# Side chain by side chain: a minibinder for an ImmA/IrrE peptidase

The target is an ImmA/IrrE family metallo-endopeptidase from Bacillota, possibly just one domain of the protein. The site combines a patch of strands, bearing aromatic and aliphatic side chains, with neighboring loops that carry several charges.

Target sequence: MLVSLLSNEINEQDYLVEHNAKIIYKKLPKRIYGFVFRYRNICLIVINWNISKEKKKKTLLHEFAHIELSHLDKQKQLLEFSIENIEDEADRYIKFIID

Starting binder, a helical protein of 82 residues: QSEIEELEKVLKSFVFSVKKKFKKKGNPRFTSIADSLGKVVFEIILEVAEVGEEFDIKELQEIMRNFQKKLIKLVKKFDKKQ

Here is the predicted structure of the unmutated complex.
Amino acid sequence: MLVSLLSNEINEQDYLVEHNAKIIYKKLPKRIYGFVFRYRNICLIVINWNISKEKKKKTLLHEFAHIELSHLDKQKQLLEFSIENIEDEADRYIKFIID
Amino acid sequence: QSEIEELEKVLKSFVFSVKKKFKKKGNPRFTSIADSLGKVVFEIILEVAEVGEEFDIKELQEIMRNFQKKLIKLVKKFDKKQ
């Protein structure tokens, strides 16, 4: 549960195992902070190598939110992006949980 | 090996389709974005395939088609933000 990660009840590795997810760092175009997609029931989180550590952490949380929303909505497909200055349903979900 | 060749065909088709669409719009910046993302997805799928599992070509085609759709929408958002 993402709420458990945000409350420090579990760590990032625990969340990755829970959702069968892997983090992969790759060079991406500068405005694309990361993306997440599902292949063979593995959630592949791609983070832009060339962004700051702080942005990497925020982007990872954003992709975790997309994974969790895909499970709550029982979506078989997953492909979502984290883009500079563009918010989506994952950002709203994180704000809701923190609130 | 022939599975890798099929994957390469899927990637090349994706890159070609995206380049053609953006060339018609006259925005070469997004052609470069499509090349970069296509390469990254290809590399990731090869890394996953190294665990010795068969490719599901139909699943890969669906992923690449969804990627193309999302990329086109992304390009539209970039144009609005400029």

Every structure and binding effect described here is a computational prediction, not a measurement. Each design is built from the best one so far, the incumbent, and compared with it.

## K81R

What does arginine do at the binder's tail end?

Prediction: K81R is harmless, with no real change. Lys81, in helix 3, only grazes the target's Arg31, Asn85 and Ile86. Arginine sits near the like charge of Arg31, while a similar encounter involving binder Arg29 disappears. The incumbent stays.

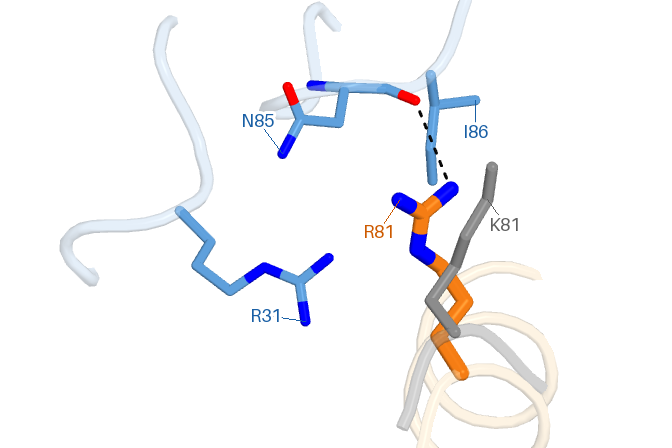
K81R beside target Arg31, Asn85 and Ile86, with the old side chain gray, the new one orange and target residues blue. These views use one predicted model apiece and draw its polar contacts as dashes; the text counts only contacts that most of the models share.

## V48F

How does an aromatic ring fare in helix 2?

Prediction: V48F leaves predicted affinity about level. Val48 rests against the target's Tyr39 and Leu44. Phenylalanine also reaches Ile42, and binder Ile63 meets target Phe37, but binder Ile44 loses target Val46. These changes may cancel out, and valine stays.

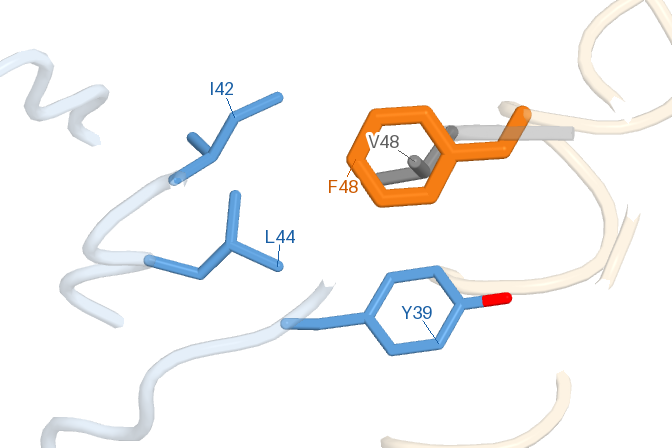
V48F with target Tyr39, Ile42 and Leu44.

## N66Y

Can tyrosine stand in for a small amide?

Prediction: N66Y is harmful. Asn66, in helix 3, hydrogen-bonds to the target's Gln77. With tyrosine, the complex cannot be modelled reliably. The ring may be too bulky for this polar spot, and the swap is dropped.

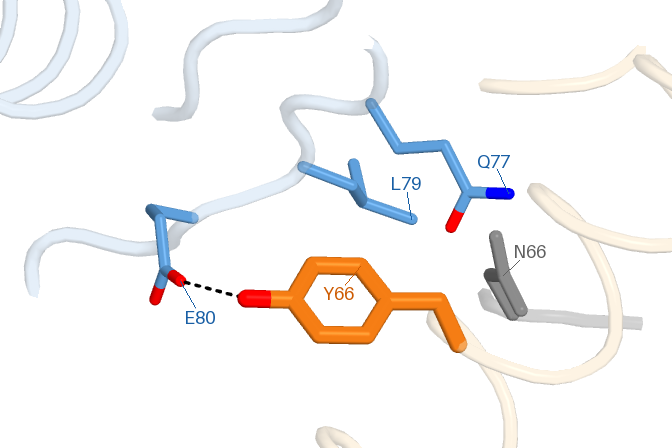
N66Y with target Gln77, Leu79 and Glu80.

## I33L+L37A

What happens when neighboring turns of helix 2 change together?

Prediction: Affinity decreases with I33L+L37A. Ile33 lies against the target's Pro29, and Leu37 against its Ile32 and Phe81. The new design has no dependable placement. Lost hydrophobic bulk is a plausible cause, but neither swap can be blamed alone, and neither is kept.

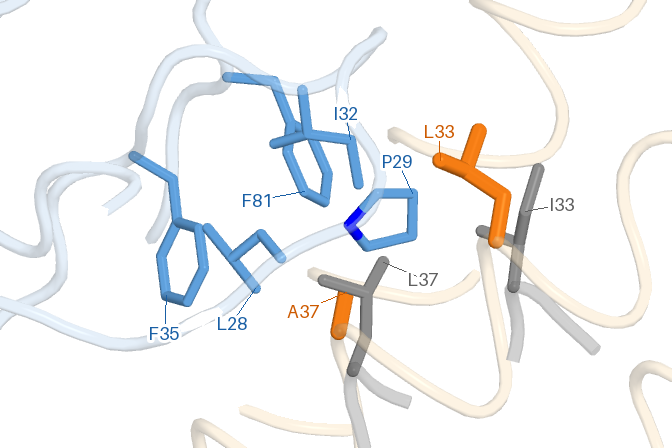
I33L+L37A with target Leu28, Pro29, Ile32, Phe35 and Phe81.

## I63H

How does a polar ring do opposite a tyrosine?

Prediction: I63H is harmless, though no improvement. Ile63, in helix 3, touches the target's Tyr39, whereas histidine finds no lasting partner. The binder shifts, its Glu59 and Leu60 leaving Tyr39 while its Val41 meets target Phe37, which may compensate. Isoleucine stays.

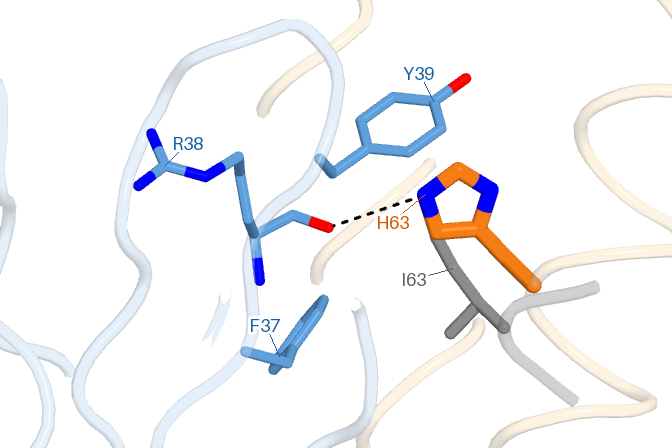
I63H with target Phe37, Arg38 and Tyr39.

## L74K

What if a helix 3 leucine becomes charged?

Prediction: Affinity is roughly unchanged by L74K. Leu74 contacts the target's Ile83, but lysine holds nothing consistently. The binder repositions, bringing Glu3, Glu6 and Val10 of helix 1 to target Arg40, Tyr39 and Phe37. The tie therefore says little about lysine in the original arrangement, and the incumbent stands.

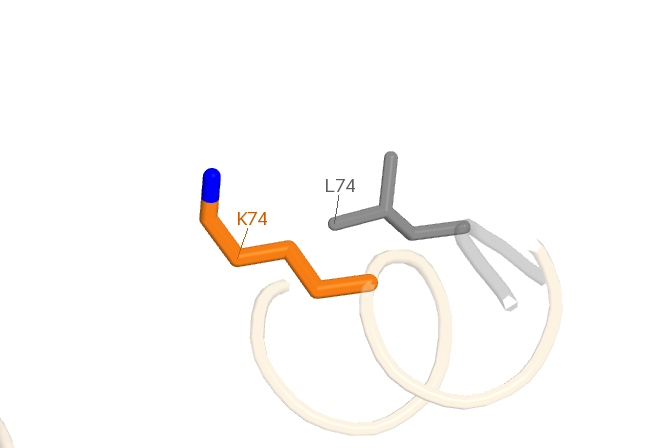
L74K, with the old binder laid onto the new pose and no target residue close enough to draw.

## E53Y

Can a ring replace a salt bridge?

Prediction: E53Y is harmless and brings no gain. Glu53, in the loop between helices 2 and 3, pairs with the target's Arg40. Tyrosine leans on target Ile42 instead, apparently a fair trade, although binder Leu60 and Glu62 also lose contacts. Glutamate remains.

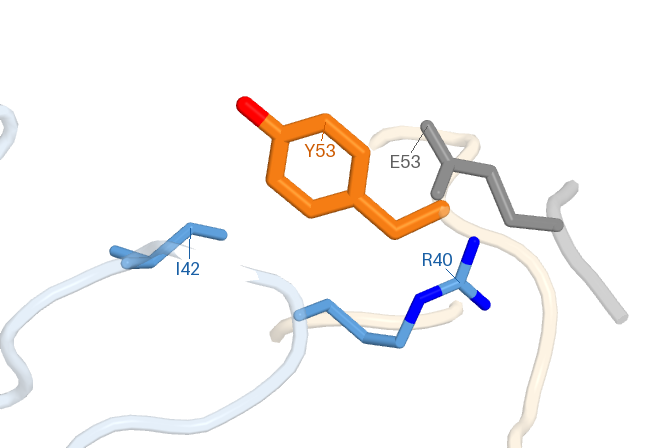
E53Y with target Arg40 and Ile42.

## F55M

What does methionine do in the same loop?

Prediction: F55M makes no appreciable difference to affinity. Phe55 only brushes the target's Tyr39 and Arg40. Methionine, also nonpolar, still brushes Tyr39, so little changes and the incumbent holds.

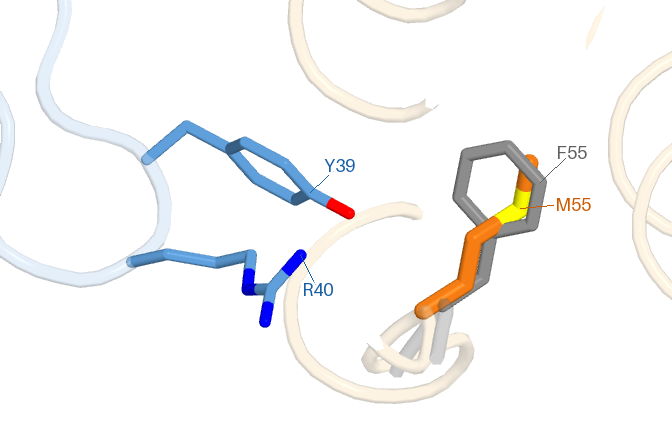
F55M with target Tyr39 and Arg40.

## L60V

What comes of a shorter side chain early in helix 3?

Prediction: L60V is helpful. Valine touches the target's Tyr39 just as leucine does. In addition, binder Asp56 gains a backbone hydrogen bond with Tyr39, and binder Ile63 reaches target Phe37. The smaller residue may let its neighbors settle closer. This design becomes the incumbent.

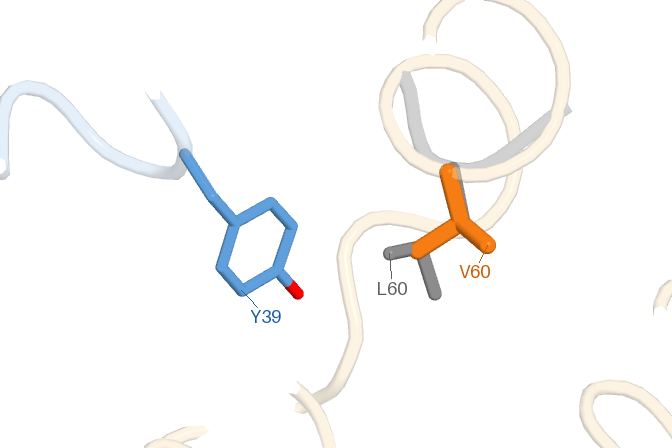
L60V with target Tyr39.

## F55Q

How does glutamine fare at position 55?

Prediction: Affinity decreases sharply with F55Q. Phe55's light touch on target Tyr39 and Arg40 hardly explains this, yet the new complex has no trustworthy pose. Since methionine is tolerated, the binder may need a nonpolar residue here to support its own loop. Phenylalanine stays.

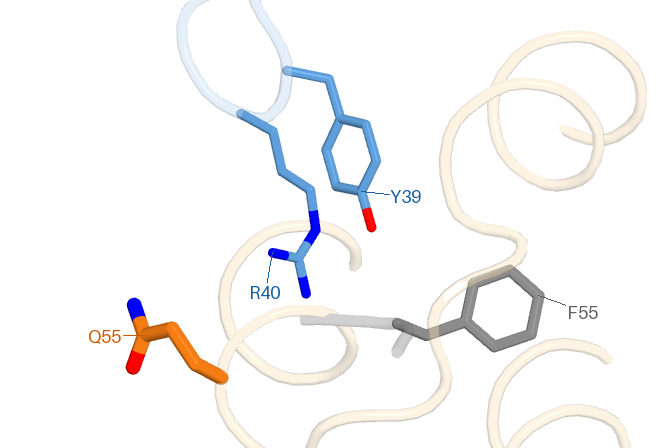
F55Q laid onto the earlier design's pose, with target Tyr39 and Arg40.

## S36I

What if a helix 2 serine becomes hydrophobic?

Prediction: S36I increases affinity. Both serine and isoleucine meet the target's Pro29, but isoleucine probably offers the proline ring a better nonpolar surface. Binder Leu37 loses target Ile32 along the way. S36I joins L60V in the incumbent.

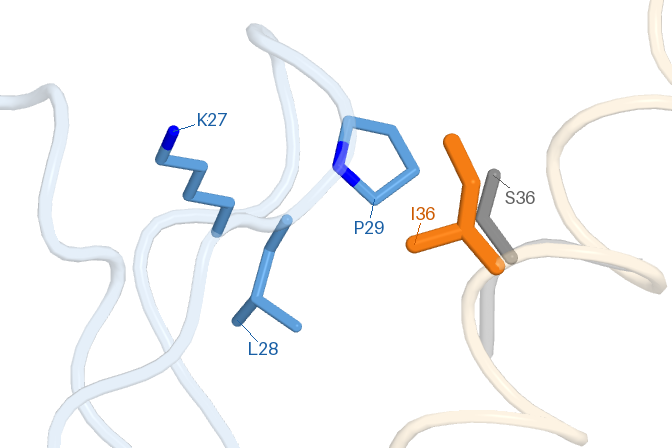
S36I with target Lys27, Leu28 and Pro29.

## I45V

Does a single methyl group matter here?

Prediction: I45V is harmful. Either residue at this helix 2 position touches the target's Tyr39, so the direct contact offers no explanation. Elsewhere, binder Ile44 loses target Val46, Lys70 stops resting against target Leu79, and Lys81 loses a hydrogen bond to the backbone of target Asn85. The fit may loosen overall, and isoleucine is retained.

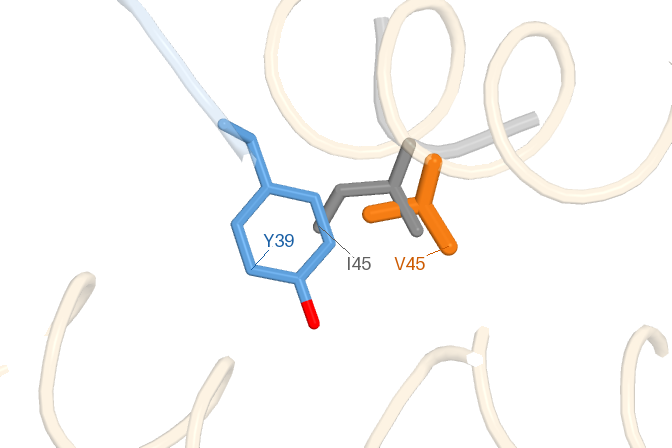
I45V with target Tyr39, the old binder laid onto the new pose.

## L37V

How does valine do at position 37?

Prediction: Affinity decreases with L37V. In the incumbent, Leu37 spans the target's Phe35 and Phe81, while valine reaches only Phe81. Binder Ile33, Val60 and Lys77 also lose partners, although Ile33 picks up target Ile32. Together with the earlier design containing alanine here, this suggests that length matters. Leucine stays.

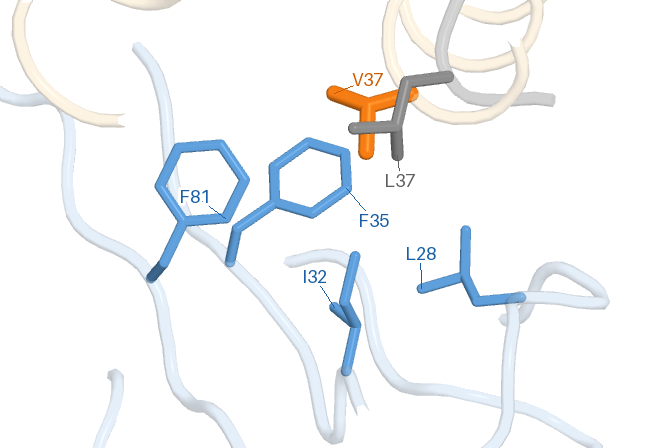
L37V with target Leu28, Ile32, Phe35 and Phe81.

## E6L+V41L

What do new leucines in helices 1 and 2 bring?

Prediction: E6L+V41L is helpful. Position 6 has no persistent target contact before or after. Val41 touches the target's Phe35, and leucine extends to Phe37 as well. Binder Glu62 gains a hydrogen bond to target Gln77, while binder Leu37 and Val40 give up their aromatic contacts. Leucine's reach at position 41 is a plausible contributor, but neither swap is tested alone. Both enter the incumbent.

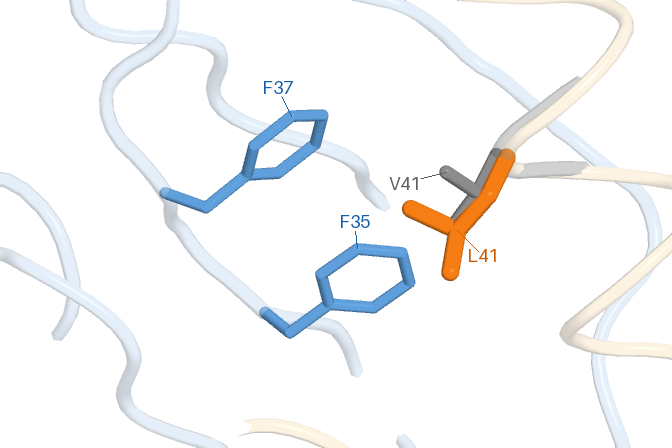
V41L with target Phe35 and Phe37.

## E43A

What happens when helix 2 gives up a negative charge?

Prediction: E43A is very harmful. Glu43 forms a salt bridge with the target's Lys26, which alanine cannot do, and no reliable complex emerges. The charge pair probably helps hold the helix in place. The incumbent is unchanged.

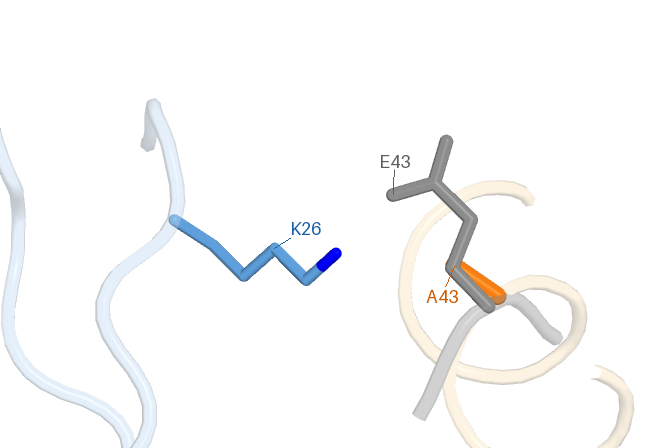
E43A laid onto the earlier design's pose, with target Lys26.

## I44E

And what if the next position gains one?

Prediction: I44E brings a large decrease in affinity. Ile44 nestles among the target's Ile24, Phe37 and Val46. Glutamate keeps only Ile24 and pairs with target Lys26, while binder Glu47 switches from that lysine to target Lys22. The new salt bridges apparently cannot repay the lost hydrophobic packing, so isoleucine stays.

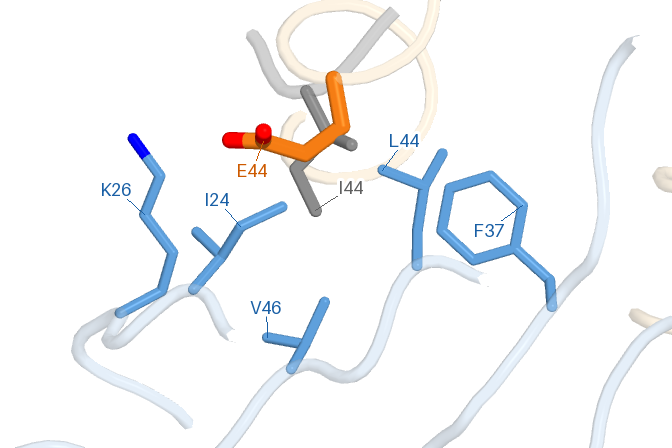
I44E with target Ile24, Lys26, Phe37, Leu44 and Val46.

## What this target wants from a binder

The best design carries E6L+S36I+V41L+L60V. Its interface is modelled with confidence, and its predicted affinity is far above that of the starting binder.

Final sequence: QSEIELLEKVLKSFVFSVKKKFKKKGNPRFTSIADILGKVLFEIILEVAEVGEEFDIKEVQEIMRNFQKKLIKLVKKFDKKQ

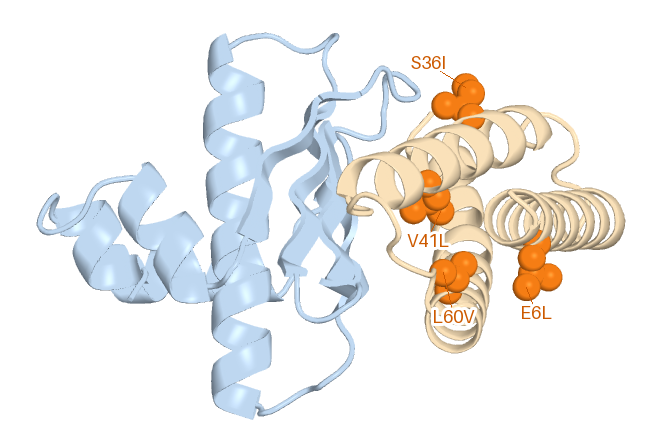
The final complex, with the target pale blue, the binder pale orange and side chains that differ from the start as orange spheres.

The predictions favor a hydrophobic stripe along binder helix 2: isoleucine at 36 against target Pro29, Ile44 against the nonpolar strand surface, and Ile45 against target Tyr39. Leucine at 41 spans target Phe35 and Phe37, though its benefit is seen only together with E6L. Beside the stripe, binder Glu43 and Glu47 pair with target Lys26.

On helix 3, they favor a compact valine at 60 against target Tyr39 and a small polar residue, Asn66, facing target Gln77. Binder Phe67, Lys70 and Phe78 extend the modelled interface toward target Phe81, Glu80 and Ile83, but remain untested.

The changes to avoid, by these predictions, are charge at binder position 44, loss of the acid at 43, a bulky ring at 66, shorter side chains at 37 or 45, and a polar replacement for Phe55, even though it hardly meets the target.